# Side-chain changes in a minibinder against chaperone protein DnaJ

The binder covered a mostly helical surface of chaperone protein DnaJ from asterids, where lysines and an arginine lay beside aromatic and other nonpolar side chains. The target sequence may represent a single domain of the protein.

Target: MGVDYYKILQVDRSAKDDDLKKAYRKLAMKWHPDKNPNNKKEAEAKFKQISEAYDVLSDPQRGRFMISSARKV

Starting minibinder, 83 residues: DKERDEILDKIVDRAIDVLFDLIEDDIKKDEFESIDSSLKELISLFDLYLLVNIKIKINPSEYAKMKKKLREKFEERYKKLKQ

Computed backbone of the complex, before any changes:
Amino acid sequence: MGVDYYKILQVDRSAKDDDLKKAYRKLAMKWHPDKNPNNKKEAEAKFKQISEAYDVLSDPQRGRFMISSARKV
Amino acid sequence: DKERDEILDKIVDRAIDVLFDLIEDDIKKDEFESIDSSLKELISLFDLYLLVNIKIKINPSEYAKMKKKLREKFEERYKKLKQ
Repeated sequence: MGVDYYKILQVDRSAKDDDLKKAYRKLAMKWHPDKNPNNKKEAEAKFKQISEAYDVLSDPQRGRFMISSARKV
Repeated sequence: DKERDEILDKIVDRAIDVLFDLIEDDIKKDEFESIDSSLKELISLFDLYLLVNIKIKINPSEYAKMKKKLREKFEERYKKLKQ
């Protein structure tokens, strides 16, 4: 019943690390503020979802949001 | 100043670790047309990294300094990867 991170990244459940990185980069470019000048708040929200999905799927043992962690600053 | 510059330097140091990892395999496989095209993607990812992780306002002069440092760190890692 949890969040489907594979759906958020638009990848198959069999996706490997390379697939996850490419999916993240593709979606990050899609939702970049420069490409979404009239929808910056929506783009930011999408990017935060994408970043969480990548952090979880790429290293589930850490449980930390490596890209989206505010604690780094 | 100096304290703020140190904070911004730490941000760049953390960012390069995360962002280079995202593109490293494509660099190894020569999937980018050039070092410049890989740097352009890294900078785009850096913009998003700042948007999500950084709450302080970064002025244009500071941003330019951060990009220069990011570029220097990128080029160092690129060289090591391509050796």

In the starting design, binder L22 on helix 1 lay against target Y24 and Y54, while binder D21, D26 and E41 formed salt bridges with the basic patch of target K21, K22 and R25. On helix 2, binder S44 and L45 met target M29, and binder L48 sat among target A28, H32, P33 and F47.

All structures and binding outcomes here were predicted by computer, and none was measured. In each trial, a script applied changes to the template, meaning the best design up to that point. Changes always refer to binder residues.

## Trial 1: L22I, F32L, I54R

Versus the template, the L22I/F32L/I54R variant was probably the weaker binder. Isoleucine at position 22 kept target Y24, R25 and Y54 but lost K21 and I67. In the binder's loops, L32 only grazed target R25, as phenylalanine had, while R54 gained a salt bridge to target E44 but approached target K48. Lost packing and charge repulsion may have outweighed the new ion pair.

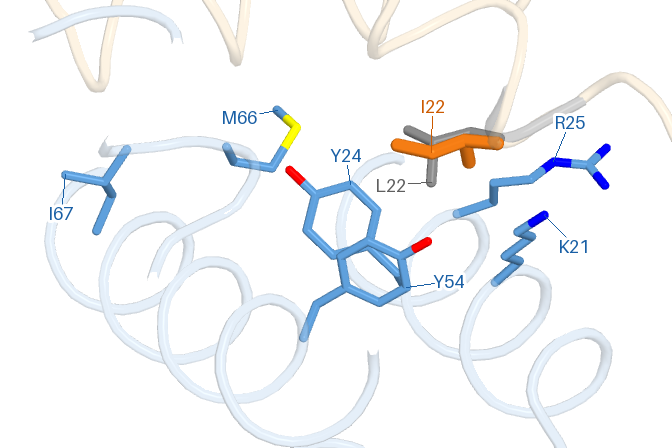
L22I near target K21, Y24, R25, Y54 and I67, with the old side chain gray, the new one orange and target residues blue. Throughout, dashed lines are the polar contacts of just the one model drawn; a bond that most other predictions lack is treated as absent in the text.

## Trial 2: D5K, L42V, L48P

With D5K, L42V and L48P in place, predicted binding fell sharply. The variant could not be placed reliably on the target. Of the replaced residues, only L48 had made steady contact. Proline lacks the amide hydrogen that a helix needs, so it may have distorted helix 2 at the interface.

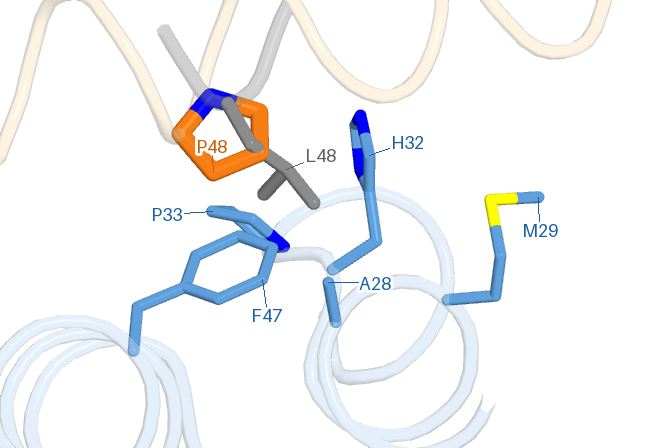
L48P beside target A28, H32, P33 and F47.

## Trial 3: D17N, S44L, L51E

For binding to the target, D17N, S44L and L51E together were predicted to be very harmful. No dependable complex emerged. Binder D17 had lacked a steady partner, whereas S44 had touched target M29 and L51 had rested on target E44. A glutamate at position 51 could have been repelled by that acidic neighbor.

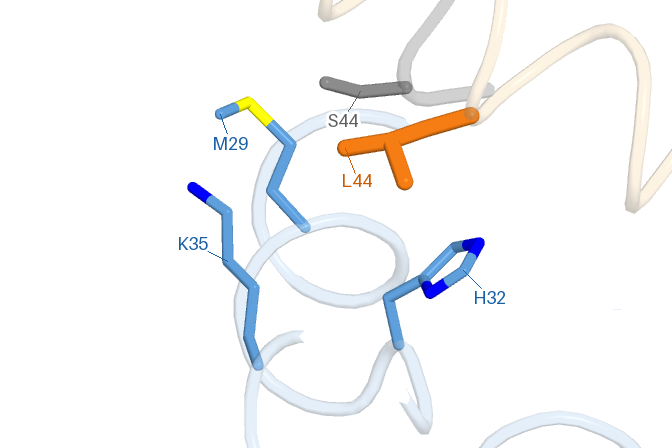
S44L beside target M29, H32 and K35.

## Trial 4: R14A, S44M, L48G

The R14A/S44M/L48G variant was predicted to bind more strongly than the template. Where serine had met only target M29, the long, flexible M44 also reached target H32 and K35. G48 gave up leucine's packing and merely brushed target Y24, F47 and S51, and the binder shifted. Position 14 had no steady contact before or after.

Glycine usually destabilizes a helix, but removing bulk here may have let helix 2 settle more favorably while methionine supplied packing. All three changes were carried forward as the new template.

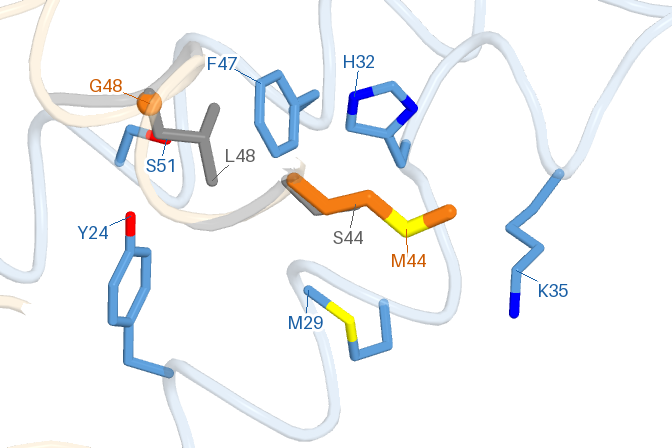
L48G and S44M with target Y24, M29, H32, K35, F47 and S51, the old binder superposed on the new pose.

## Trial 5: E41Y, Y49W, L51D

With E41Y, Y49W and L51D introduced, computed binding dropped steeply. No reliable binding arrangement was found. Tyrosine removed the charge with which binder E41 had paired with target R25, and aspartate put a charge where binder L51 had lain against target F47 and K48. Either could have been costly, whereas binder Y49 had made no steady contact.

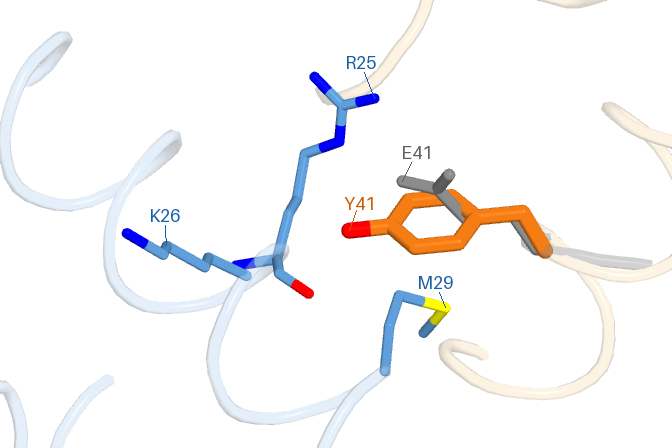
E41Y near target R25, K26 and M29, the variant superposed on the template's pose.

## Trial 6: L22I, E41V, M44T

The combination of L22I, E41V and M44T was strongly detrimental to modelled binding. Binder V41 touched target R25 but could not form a salt bridge, and binder T44 gained target A28 while losing K35. The binder shifted, and its residues 22, 23 and 45 all lost their packing against target R25. A looser hold on this arginine was a plausible cause.

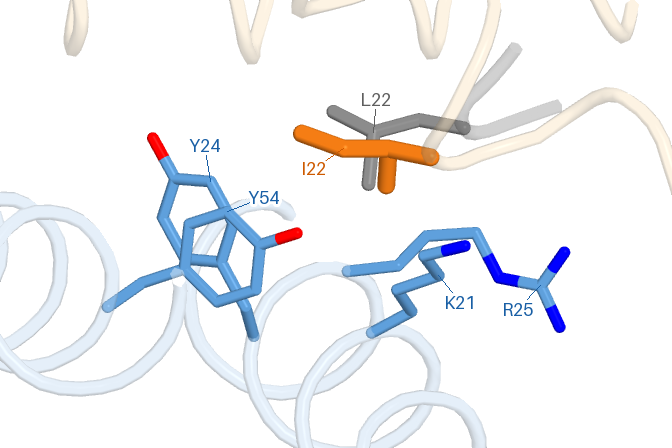
L22I among target K21, Y24, R25 and Y54.

## Trial 7: I23F, E41D, Y49F

Relative to the template, the I23F/E41D/Y49F variant was expected to be a much weaker binder. Binder F23 stayed against target R25, and F49 found a new contact with target F65. Binder D41 retained target M29 but lost the salt bridge to R25. Aspartate is one methylene shorter than glutamate, which suggested that reach mattered as well as charge.

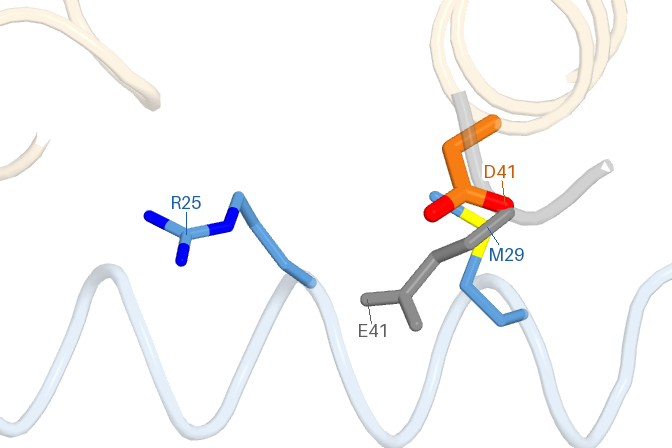
E41D beside target R25 and M29.

## Trial 8: D5K, I23V, L42V

With D5K, I23V and L42V in place, predicted binding rose. The smaller V23 on helix 1 rested on target R25 as isoleucine had, and positions 5 and 42 remained without steady partners, so the contacts did not explain the gain. The variant became the template. Its tolerance of D5K and L42V also pointed to L48P as the likely problem in trial 2.

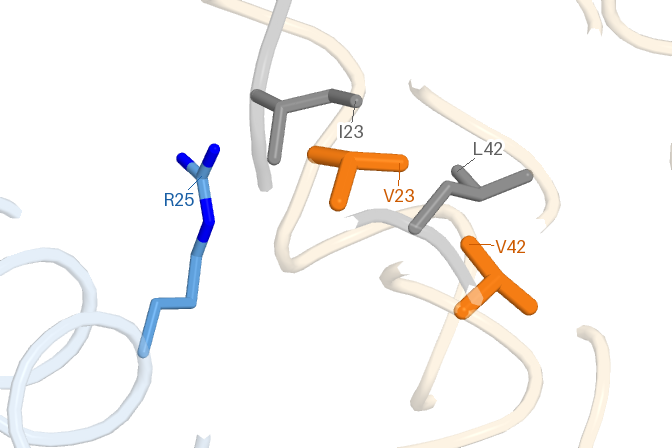
I23V and L42V, shown with target R25.

## Trial 9: E3M, L22Y, E41Q

Together, E3M, L22Y and E41Q were predicted to harm binding severely. The variant had no trustworthy placement on the target. Tyrosine may have been too large for the space binder L22 had filled among target K21, Y24 and Y54, and glutamine removed the charge facing target R25. Binder E3 had lain outside the interface.

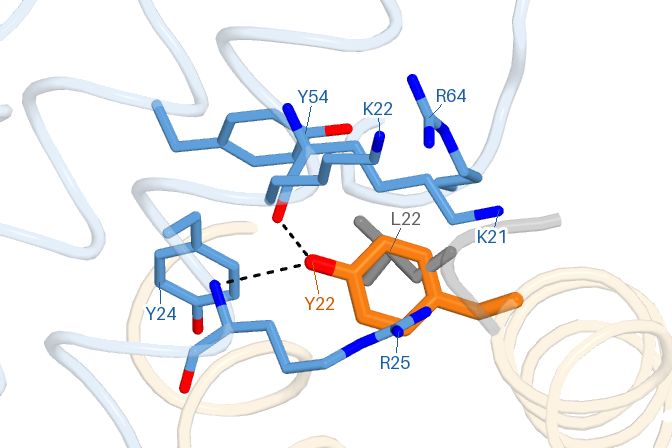
L22Y near target K21, Y24, R25 and Y54.

## Trial 10: D26K, F32Y, L51Q

Against the template, the D26K/F32Y/L51Q variant was modelled as a far weaker binder. Reversing the charge at position 26 broke its salt bridge to target R25, and Y32 lost a glancing contact with the same arginine. In a shifted pose, binder Q51 left target F47 to touch P33 and hydrogen-bond to D34. These new contacts apparently did not repay the losses.

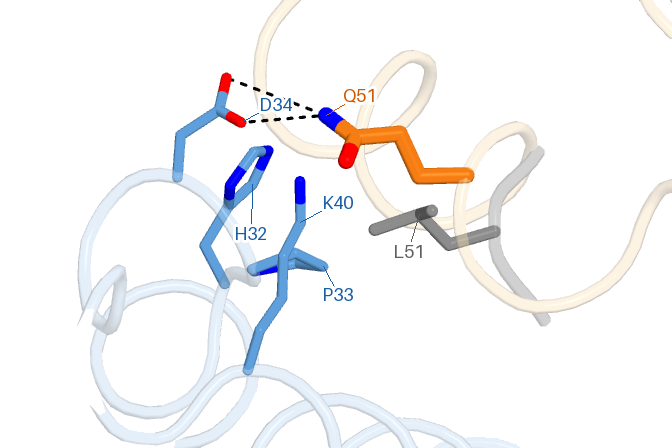
L51Q near target H32, P33 and D34, the old binder superposed on the new pose.

## Trial 11: I7E, V18P, I56E

With I7E, V18P and I56E present, computed binding declined. None of these positions had steadily touched the target in the template, and afterward only P18 did, at target F65. Elsewhere, binder D47 lost target F47, and binder V52 lost target E52 and D55. Proline within helix 1 may have disturbed how both helices were presented.

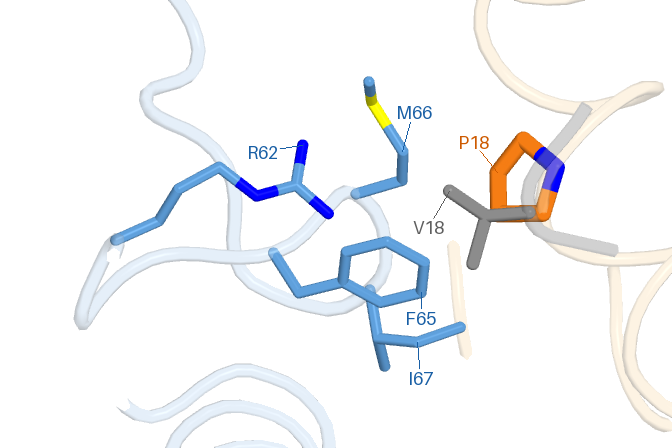
V18P near target R62, F65, M66 and I67.

## Trial 12: E3D, L22E, M44V

For predicted binding, the set of E3D, L22E and M44V was harmful. Binder E22 formed hydrogen bonds with target Y54 and, through backbone, R25, but lost Y24. Binder V44 exchanged target K35 for A28 and F47, and position 3 stayed clear of the target. Stripping water from a carboxylate at position 22 may have cost more than the hydrogen bonds returned.

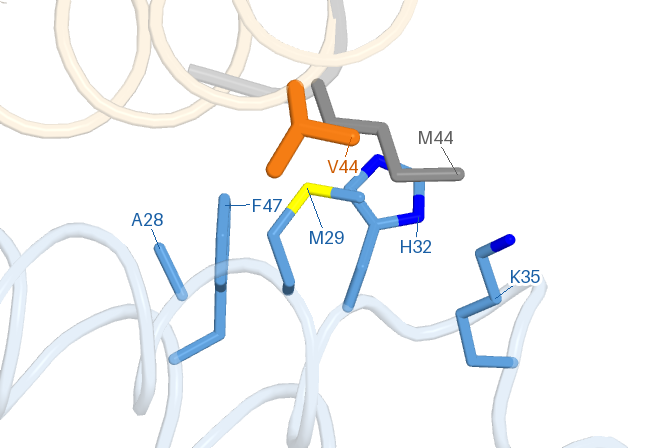
M44V among target A28, M29, H32, K35 and F47.

## Trial 13: I7L, L22I, I54R

The I7L/L22I/I54R variant was predicted to bind about as well as the template. Binder I22 kept target K21, Y24 and Y54 and added R25, while positions 7 and 54 had no steady partners. Unlike in trial 1, the contact with target K21 survived and R54 was not held near target K48, which may explain the milder result.

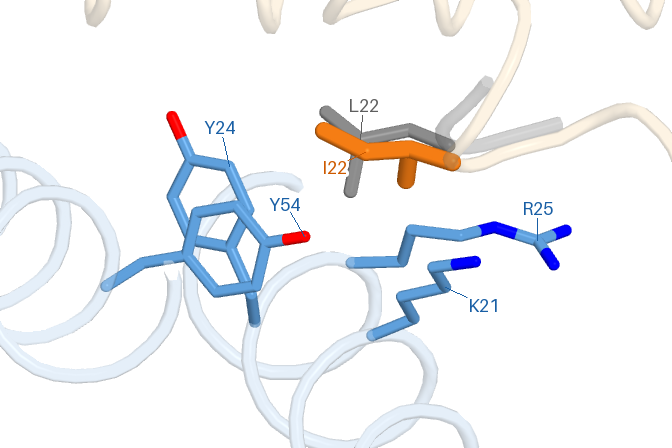
L22I with target K21, Y24, R25 and Y54.

## Trial 14: E3L, D21E, E41Q

With E3L, D21E and E41Q in place, modelled binding fell by a wide margin. Position 21 exchanged its salt bridge to target K21 for contact with target F65, and Q41 held target R25 by a hydrogen bond instead of an ion pair. Position 3 remained uninvolved. The binder shifted and lost packing at D47 and V52, suggesting that the original salt bridges had helped to position it.

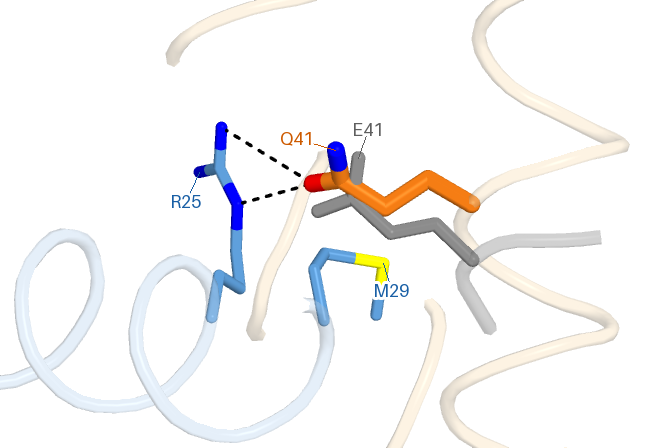
E41Q beside target R25 and M29.

## Trial 15: V18L, D21Y, M44D

Taken together, V18L, D21Y and M44D were highly damaging to predicted binding. No credible complex was obtained. Tyrosine could not replace the salt bridge from binder D21 to target K21, and a short, charged aspartate was probably a poor substitute for methionine across target M29, H32 and K35. Binder V18 had lacked steady contact in the template.

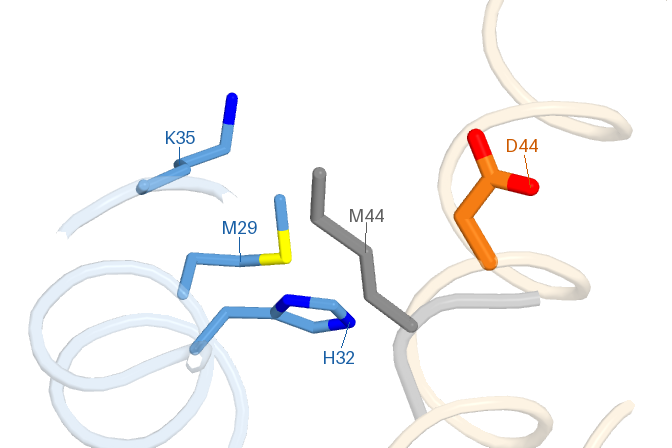
M44D near target M29, H32 and K35.

## Trial 16: L45H, D47L, V52E

Versus the template, the L45H/D47L/V52E variant was predicted to be much the weaker binder. It adopted a different pose. Position 45 left target Y24, R25 and M29 for P33 and F47, while position 47 lost both its hydrogen bond to target H32 and its contact with target F47. Position 52 left target S51, E52 and D55 to pair with K48. Rearranging the polar and nonpolar groups of helix 2 probably spoiled its original fit.

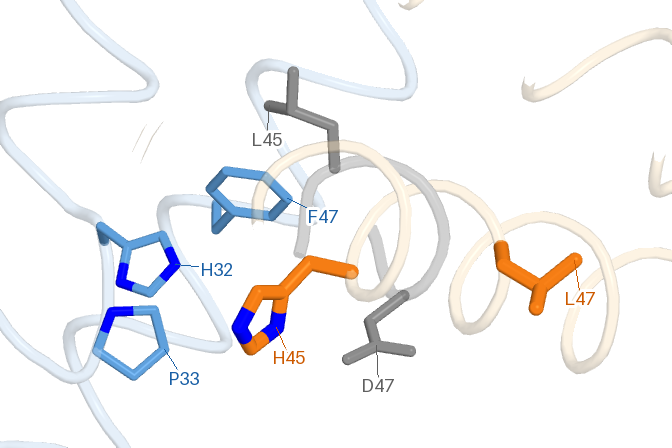
L45H and D47L with target H32, P33 and F47, the old binder superposed on the new pose.

## Trial 17: D36Q, G48L, I54P

With D36Q, G48L and I54P introduced, expected binding decreased. The restored L48 again lay against target A28, H32 and F47, but the binder shifted. Its L45 lost target Y24 and R25, and its D47 lost target F47. Positions 36 and 54 made no steady contact in either form. This supported the inference that bulk at position 48 displaced its neighbors, although the other changes could have contributed.

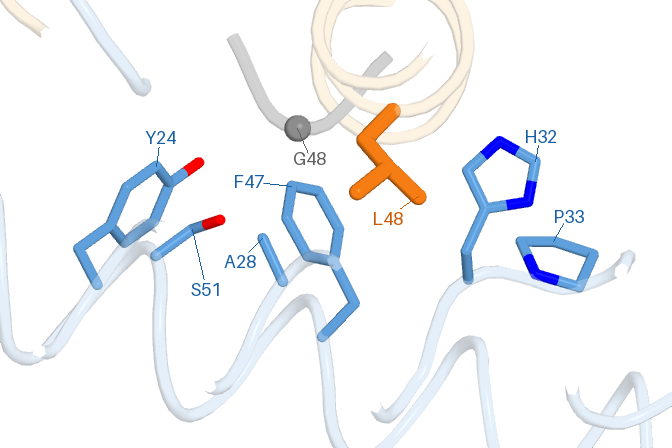
G48L among target Y24, A28, H32, P33, F47 and S51.

## Trial 18: E3Y, L22Y, D47G

For binding to the target, E3Y, L22Y and D47G were computed to be very harmful as a set. Binder Y22 left target K21, Y24 and Y54 and met only R25. Binder G47 lost the contacts with target H32 and F47, and position 3 again had none. The pose shifted, and the salt bridge from binder D26 to target R25 disappeared, consistent with weakened anchoring on both helices.

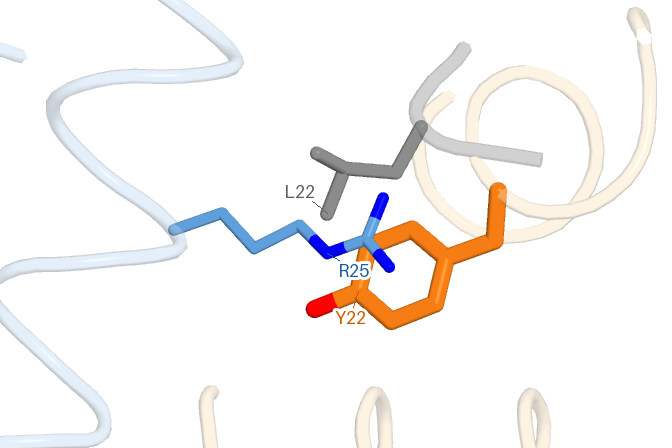
L22Y beside target R25, the old binder superposed on the new pose.

## The final design and the target's preferences

The best design was that of trial 8, which was predicted to bind far better than the starting design. It carried R14A, S44M and L48G from trial 4, plus D5K, I23V and L42V.

Final sequence: DKERKEILDKIVDAAIDVLFDLVEDDIKKDEFESIDSSLKEVIMLFDGYLLVNIKIKINPSEYAKMKKKLREKFEERYKKLKQ

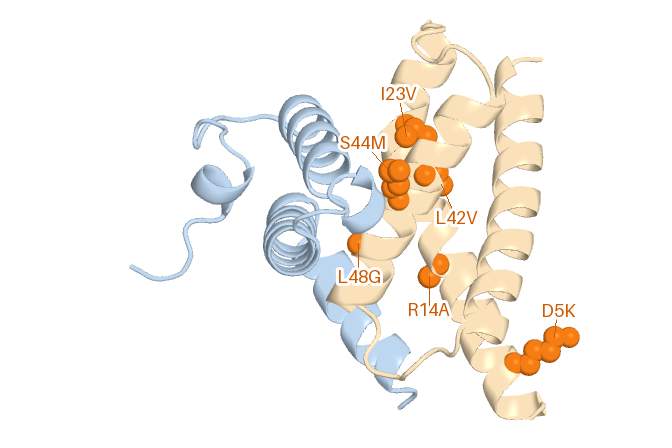
The final complex, with the target pale blue, the binder pale orange and side chains that differ from the start as orange spheres.

Because changes always came in groups, preferences at single positions remained inferences. The predictions favored acidic side chains facing the target's basic patch, with binder D21 paired to target K21, and binder D26 and E41 to target R25. Every variant that replaced E41 fared much worse, even with aspartate or glutamine. Nearby, they favored modest aliphatic side chains: leucine or, in the final template, isoleucine at position 22 against target Y24 and Y54, and valine at 23 against target R25.

On helix 2, the predictions favored methionine at 44 across target M29, H32 and K35, together with glycine at 48. The remaining interface came from binder L45 on target Y24, R25 and M29, binder D47 hydrogen-bonded to target H32, binder L51 on target F47, and binder V52 on target S51, E52 and D55. The predictions disfavored variants that broke the salt bridges, placed proline within a helix, put tyrosine at 22, or introduced polar or charged side chains at the nonpolar positions 22, 44, 45, 51 and 52.